The target is a glyoxalase/fosfomycin resistance/dioxygenase domain-containing protein from Actinomycetes.

Target sequence: MTVQLRAYLNFPGTTREALETYRDIFGGELILSTFGEFHAVPEGHEAAGKIMHAELTTEHFVLNAADAIPDMHPVTIGDNVNLALMGTGEEDLAALTAIFDRLAEGGEVEMPLQKQIWGDVYGAVVDRFAMHWMINVGGVGGDRGDAAGEEQAAPVADPTR

Starting minibinder sequence: SLMARTVRRTKAIAKEAWERGDLSLGHRRLTRLAREVEAEGRGTREAPSARLLVLAAARYMPP

The predicted pose of the binder on its target:
């Protein structure tokens, strides 16, 4: 398959700090390319040290990012996009709980990461860089229900009926 | 690596465009480079990343 979806984040001058934070949280390789080294702004421009293009490659995903330059490509911070981290089982729950707590540092928890009535663990947080994250972990808590278990006795011949 | 070669070529094109005072030519050359990178790296994980870098640089070279 040759089609890929990439999250390309635009920050108001904070791309380096944001992506270094995400690398520390998720692991992986971070490549940062500045406006100055790529001649993307005039020599001596105040944005020369800002990030023209960044790429974080983790085990599970790739993030791209760049700094918005107010007099060229301004950015408006919105709230209509979320990045969702999806996991399954207790190992993923432990990892994603730690990630949720790290993303919450200096940010705002919108929904505490906790078990929902249908069995999944779900939470939502806005990090200190204004990125909106959702975390959902299925297959936790051991109670997969009768439908999920598949080895449950068939409801046929239930003597209590 | 494909990324290392792409970075070098992108910087060279951008530098020459500024030296010649011809950012429109620089834009067209970066757009062509993006296609060459796709062809050279077809099917690899590096090709989309390398292409995005070239297109990011082209954004700052007005046509």
């Amino acid at each position: 398959m040759t089609v890929q979806l990439r999250a390309y984040l635009n920050f108001p001058g904070t791309t380096r700090e944001a992506l270094e934070t995400y690398r520390d949280i998720f692991g992986g390789e971070l490549i940062l390319s500045t406006f100055g080294e790529f001649h993307a702004v005039p020599e001596g421009h105040e944005a020369a040290g800002k990030i023209m293009h960044a790429e974080l490659t983790t085990e599970h995903f790739v993030l791209n990012a760049a700094d918005a330059i107010p007099d060229m490509h301004p950015v408006t911070i919105g709230d209509n996009v979320n990045l969702a981290l999806m996991g399954t089982g207790e190992e993923d729950l432990a990892a994603l709980t730690a990630i949720f707590d790290r993303l919450a540092e200096g940010g705002e928890v919108e929904m505490p990461l906790q078990k929902q009535i249908w069995g999944d663990v779900y939470g939502a947080v806005v990090d200190r860089f204004a990125m909106h994250w959702m975390i959902n972990v299925g297959g936790v808590g051991g109670d997969r229900g009768d439908a999920a278990g598949e080895e449950q006795a068939a409801p046929v011949a239930d003597p209590t009926r | 690596s494909l990324m290392a070669r792409t970075v070098r070529r992108t910087k060279a094109i951008a530098k020459e465009a500024w030296e010649r005072g011809d950012l429109s030519l620089g834009h067209r050359r970066l757009t062509r480079l993006a296609r060459e990178v796709e062809a050279e790296g077809r099917g690899t994980r590096e090709a989309p990343s390398a292409r995005l870098l070239v297109l990011a640089a082209a954004r700052y070279m007005p046509p």

Every structure and effect described here is a computed prediction, not a measurement.

## Mutant 1: R59H

Problem: What happens to affinity for the target when R59H is introduced into the binder?

Solution: Predicted affinity holds steady. R59, in binder helix 3, rests against target H73, which the shorter histidine only grazes, so this contact seems to contribute little. The parent, meaning the best design so far, remains the starting sequence.

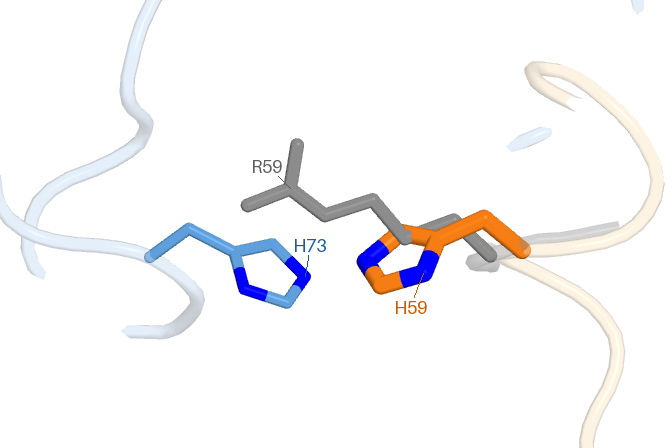
R59H beside target H73, with the old side chain in gray, the new one in orange and the target in blue. The close-ups each come from a single predicted structure, whose polar contacts are dashed; the description keeps to bonds found in a majority of the models.

## Mutant 2: W18R

Problem: What is the verdict on W18R: tighter, looser or the same binding?

Solution: Tighter, by prediction. In binder helix 1, W18 hydrogen-bonds to the backbone of target H39 and lies against H39 and P42. Arginine bonds to the backbone of both H39 and A40 and leans on V41. Its flexible chain and multiple hydrogen-bond donors probably suit this target loop. W18R joins the parent.

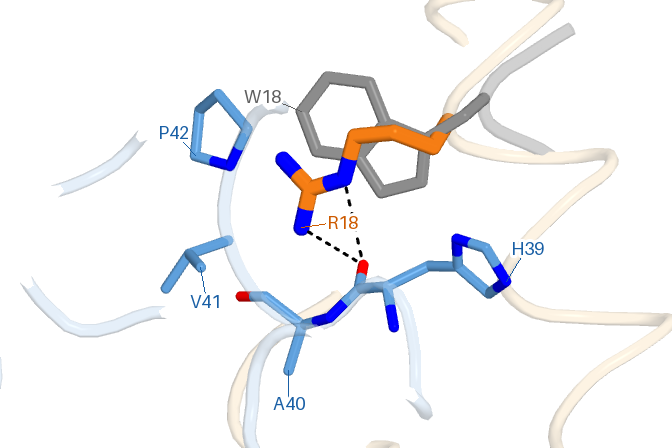
W18R with target H39, A40, V41 and P42.

## Mutant 3: K11S and L52A

Problem: Is the pair K11S and L52A expected to enhance or reduce affinity?

Solution: It is expected to reduce it. Serine at binder position 11 still touches target F38, but trades the salt bridge with E37 for a hydrogen bond to its backbone. Binder L52 lies against target R6, whereas alanine merely brushes H53. Binder P48 also loses contact with target Q4. Either shortened side chain could be responsible, and neither is kept.

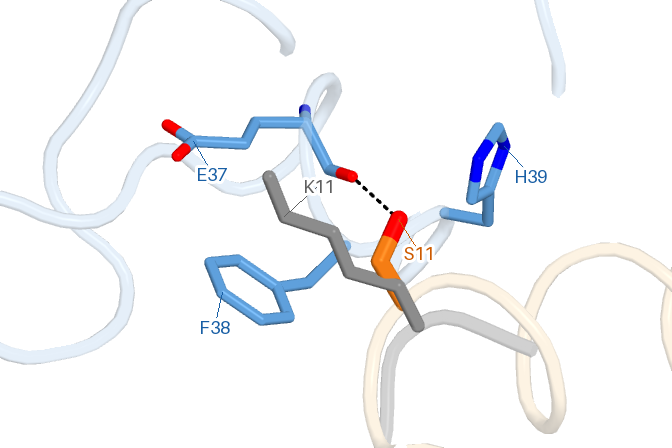
K11S with target E37, F38 and H39.

## Mutant 4: P48R and R51I

Problem: Does combining P48R with R51I help or hurt?

Solution: Neither, as computed. Like the proline, binder R48 touches target Q4, and it also reaches T2 and hydrogen-bonds to its backbone. Binder position 51 has no lasting contact with the target before or after. The added contacts bring no net gain in this pair, and the parent stands.

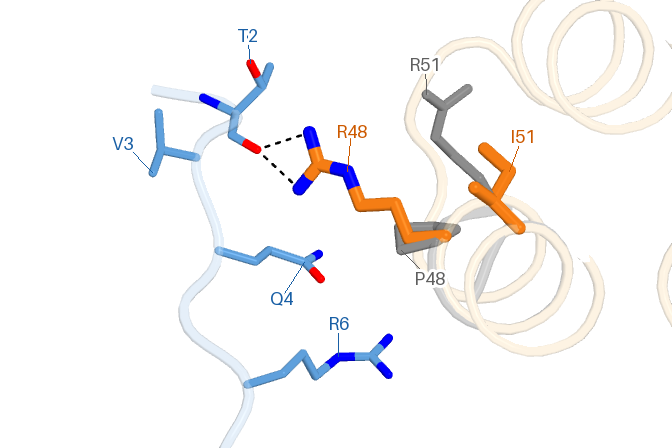
P48R and R51I with target T2, V3, Q4 and R6.

## Mutant 5: R18F and R59H

Problem: Is there any binding penalty from R18F with R59H?

Solution: Yes, a large predicted penalty, and the mutant cannot be placed reliably on the target. Phenylalanine cannot supply binder R18's hydrogen bonds to the backbone of target H39 and A40. Since R59H alone is neutral in mutant 1, suspicion falls on R18F, although in this parent binder R59 also has a hydrogen bond to target H73 to lose. Both replacements are dropped.

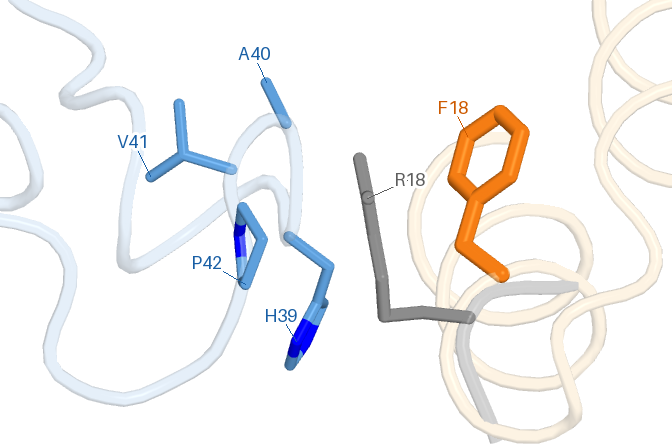
R18F laid onto the parent's pose, beside target H39, A40, V41 and P42.

## Mutant 6: Y60D

Problem: How does affinity respond to Y60D?

Solution: Predicted affinity falls sharply. Y60, in binder helix 3, nestles among target F35, A40, M52, M72 and H73. With aspartate, no dependable bound arrangement emerges. A small, charged side chain is presumably a poor substitute for an aromatic ring in this largely nonpolar patch. Y60 stays.

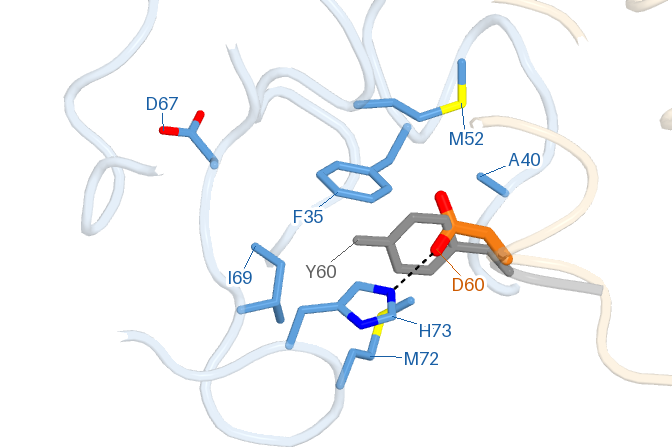
Y60D with target residues including F35, A40, M52, M72 and H73.

## Mutant 7: V7F and R18D

Problem: Is binding tighter, looser or the same with V7F and R18D?

Solution: Looser, as modelled. Binder position 7 touches target F38 either way. Binder D18 contacts and hydrogen-bonds to target H39 but gives up A40 and V41, and binder K11 no longer lies against target E37. Aspartate cannot donate to backbone carbonyls as arginine can, a plausible cause, though V7F may contribute. Neither is retained.

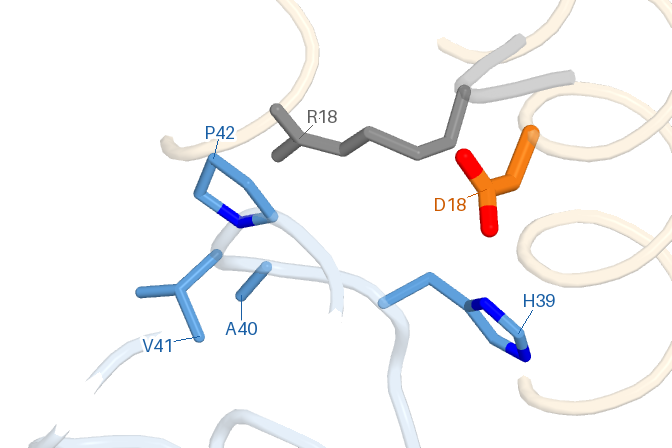
R18D beside target H39, A40, V41 and P42.

## Mutant 8: A56F

Problem: Should A56F be affinity-enhancing or affinity-reducing?

Solution: It is expected to be strongly reducing. Binder A56 sits against target H53, and phenylalanine adds Y8. Distant contacts change too: binder M3 meets target I31, binder A14 and M61 meet target H39, and binder P48 leaves target Q4. This suggests that the ring is too bulky and shifts the whole binder. The parent keeps A56.

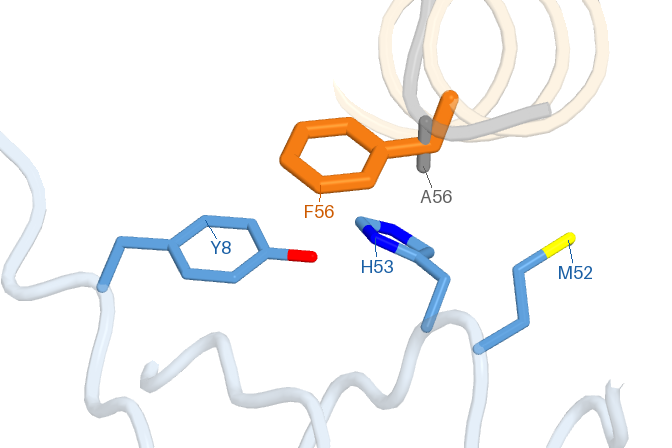
A56F with target Y8, M52 and H53.

## Mutant 9: S49E

Problem: Does S49E help or hurt?

Solution: It hurts predicted binding. Binder S49 hydrogen-bonds to the oppositely charged target residues R6 and E55. Glutamate gains a salt bridge with R6 but brings its negative charge close to E55. That repulsion likely outweighs the gain, whereas a neutral hydroxyl suits both partners. S49 stays.

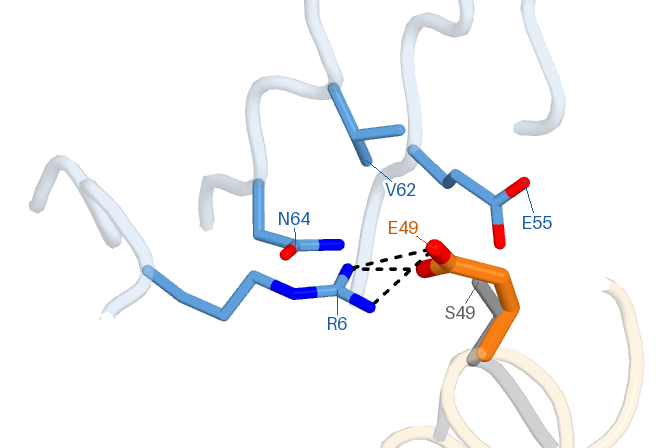
S49E with target R6, E55, V62 and N64.

## Mutant 10: A57L and A58R

Problem: Do A57L and A58R together carry any binding penalty?

Solution: None; the prediction is a bonus. Binder A57 touches only target M52, while leucine reaches F38 and A40 as well. Binder position 58 makes no persistent contact in either form. Better filling of a nonpolar space by leucine is the likelier explanation, but neither replacement is tested alone. Both enter the parent.

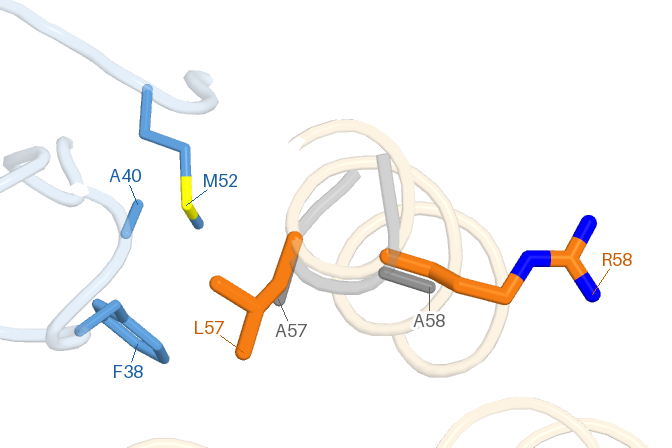
A57L and A58R with target F38, A40 and M52.

## Mutant 11: K15Y

Problem: What does K15Y do to affinity?

Solution: Computed affinity stays about level. Lysine and tyrosine at this site in binder helix 1 both rest on target H39, and the ring finds no new partner. The parent keeps K15.

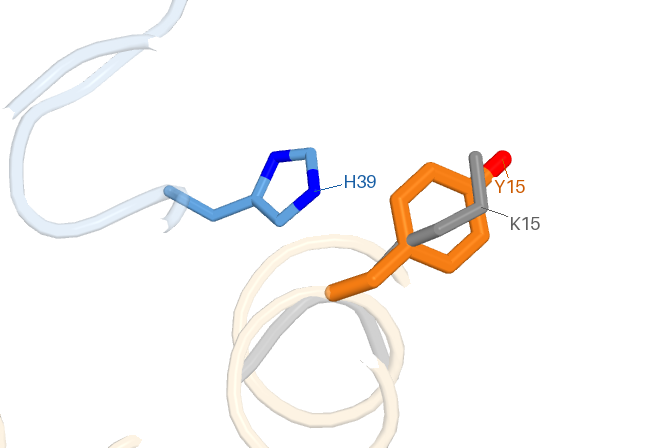
K15Y beside target H39.

## Mutant 12: R45A

Problem: Does R45A leave binding tighter, looser or the same?

Solution: About the same, by prediction. Binder position 45 only skims target R6, whether as arginine or alanine, so the long side chain appears to add little. R45A is not adopted.

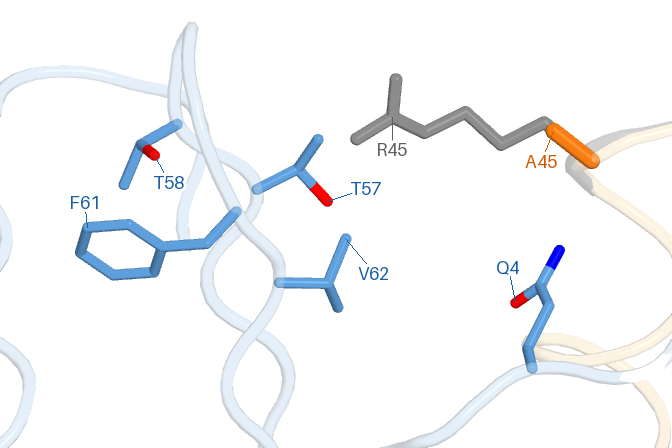
R45A with target Q4, T57, T58, F61 and V62.

## Mutant 13: K15R and A56S

Problem: Are K15R and A56S together expected to enhance or reduce affinity?

Solution: They are expected to do neither. Binder R15 lies on target H39 as lysine does. Binder S56 stays against target H53 and adds hydrogen bonds to Y8 and H53. Serine seems small enough to fit, but its bonds may only repay the cost of taking a hydroxyl out of water. The parent is unchanged.

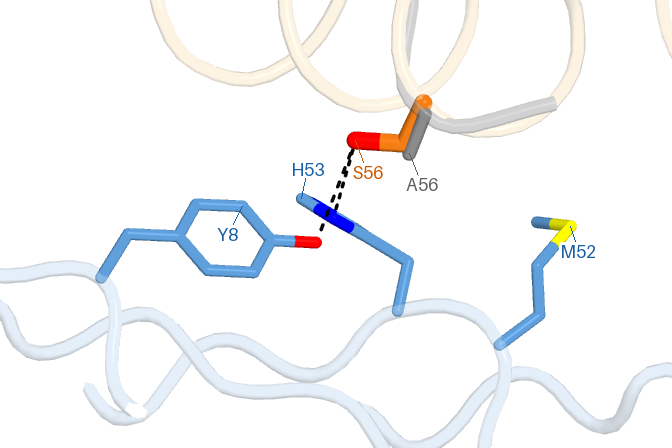
A56S with target Y8, M52 and H53.

## Mutant 14: R45E and L53F

Problem: Does pairing R45E with L53F help or hurt?

Solution: Neither, in the prediction. Binder F53 keeps leucine's contacts with target F38 and H53 and adds S33 and M52, while binder E45 has no stable partner. Elsewhere, binder R59 gains a backbone hydrogen bond with target H73, but binder T10 leaves target F38 and binder K11 loses its salt bridge to target E37. Gains along helix 3 may be offset by losses along helix 1. Neither replacement is kept.

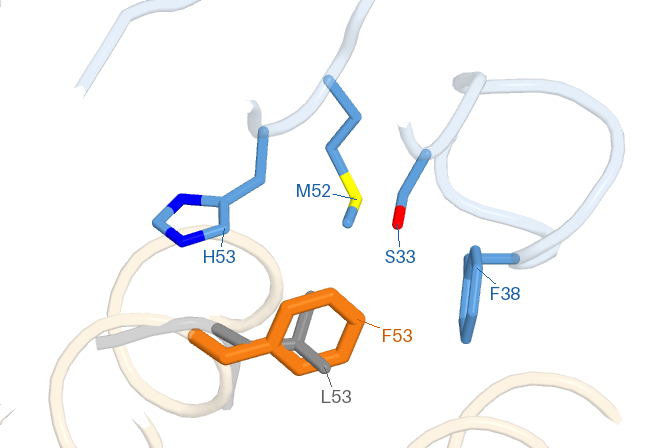
L53F with target S33, F38, M52 and H53.

## Mutant 15: L52T

Problem: Is there any cost to binding from L52T?

Solution: None is predicted, and no bonus either. Binder L52 leans on target R6, whereas threonine meets Y8 and H53, and binder R59 gains a backbone hydrogen bond with target H73. One set of contacts apparently substitutes for the other. L52 remains.

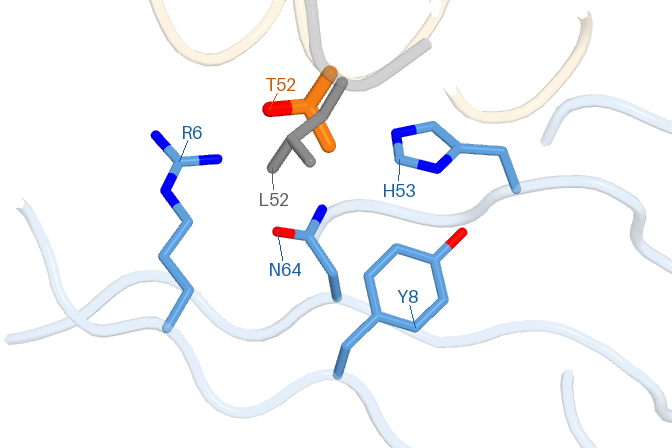
L52T with target R6, Y8, H53 and N64.

## Mutant 16: R18K and Y60E

Problem: What happens to affinity when R18K and Y60E are introduced together?

Solution: Modelled affinity drops steeply. Binder K18 loses arginine's bonds to the target backbone and only grazes H39 and E43. Binder E60 still touches target F35, A40 and H73, and hydrogen-bonds to H73, but loses M72. Binder A14 picks up target H39. A charge in the nonpolar patch is a likely liability, as with Y60D, though R18K may share the blame. Both are discarded.

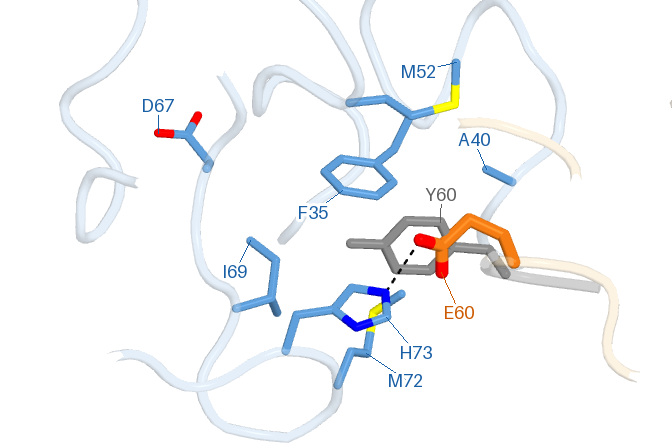
Y60E with target residues including F35, A40, M72 and H73.

## Mutant 17: R45L

Problem: What is the verdict on R45L: tighter, looser or unchanged?

Solution: Essentially unchanged, as computed. Binder R45 brushes target R6, and leucine brushes Q4 and R6, apparently too lightly to matter. Binder R59 again gains a backbone hydrogen bond with target H73, without evident benefit. The parent stands.

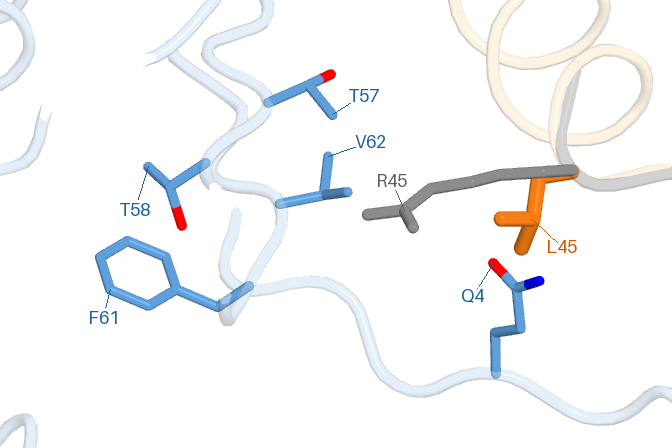
R45L with target Q4, T57, T58, F61 and V62.

## Mutant 18: P48R

Problem: Is P48R alone expected to be affinity-enhancing or affinity-reducing?

Solution: It is expected to be enhancing. Binder R48 preserves proline's contact with target Q4 and adds a hydrogen bond to the backbone of T2, plausibly securing the target's N-terminal segment. The same bond brings no gain in mutant 4, which includes R51I and has an earlier parent; the contacts do not show which difference matters. P48R joins the parent.

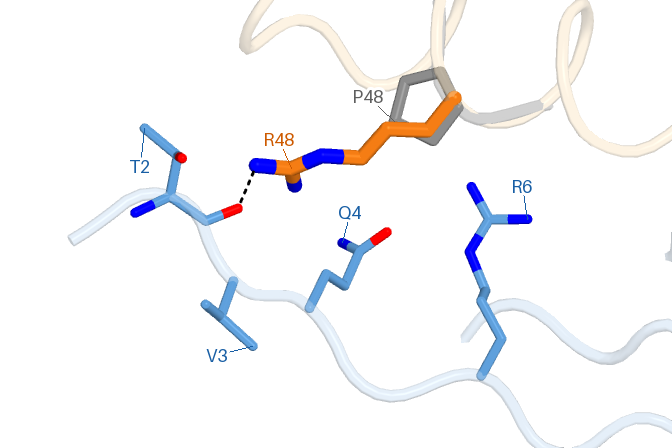
P48R with target T2, V3, Q4 and R6.

## Mutant 19: R45Q and R59T

Problem: Do R45Q and R59T together help or hurt?

Solution: Neither, as modelled. Binder Q45 exchanges glancing contacts with target R6, T57 and V62 for a hydrogen bond to Q4. Binder T59 stays against target H73 but lacks the backbone hydrogen bond, and binder Y60 gains contact with target M52. These changes may cancel or may each be minor. Neither replacement is carried forward.

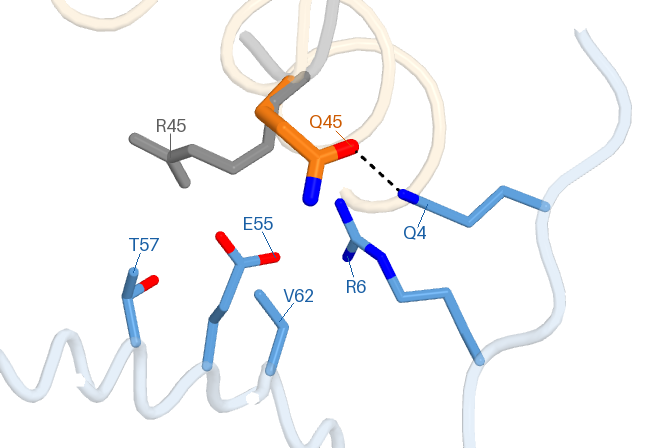
R45Q with target Q4, R6, E55, T57 and V62.

## What the target favors

The best design is mutant 18, which carries W18R, P48R, A57L and A58R. It is predicted to bind far better than the starting design, and its interface is modelled with confidence.

Final sequence: SLMARTVRRTKAIAKEARERGDLSLGHRRLTRLAREVEAEGRGTREARSARLLVLALRRYMPP

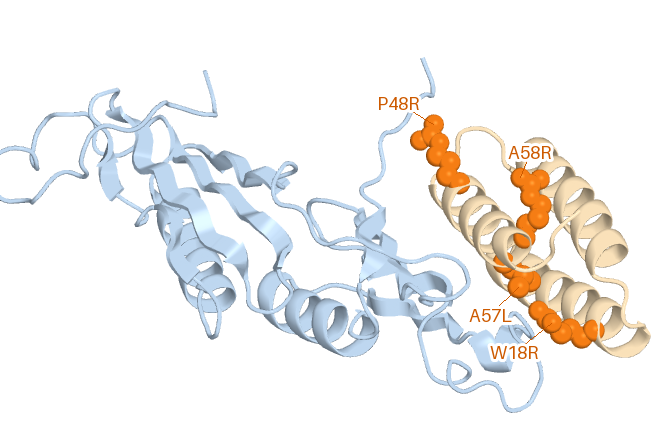
The final complex, with the target in pale blue, the binder in pale orange and the side chains that differ from the start as orange spheres.

The predictions favor a largely nonpolar face on binder helix 3. Y60 covers target F35, A40, M72 and H73, while binder L57, introduced together with R58, meets target F38, A40 and M52. Binder L52, L53 and A56 gather around target H53. Threonine is tolerated at 52 and, in a paired replacement, phenylalanine at 53, but position 56 appears to need a small side chain such as alanine or serine.

Around this face, the predictions favor arginines that reach the target's loop backbone: binder R18 to target H39 and A40, and binder R48 to target T2. Serine suits binder position 49, between target R6 and E55. Binder V7, T10 and K11 cover target F38, with the lysine also forming a salt bridge to target E37. Binder positions 15, 45 and 59 accept the single replacements tried with little effect.

The predictions argue against an acidic residue at binder position 49 or 60 and a bulky ring at 56. With less certainty, because the evidence comes from paired replacements, they also discourage giving up R18 or shortening K11 and L52 together. Extra contacts alone do not ensure better predicted binding, especially when they bring like charges together or come at the expense of contacts elsewhere.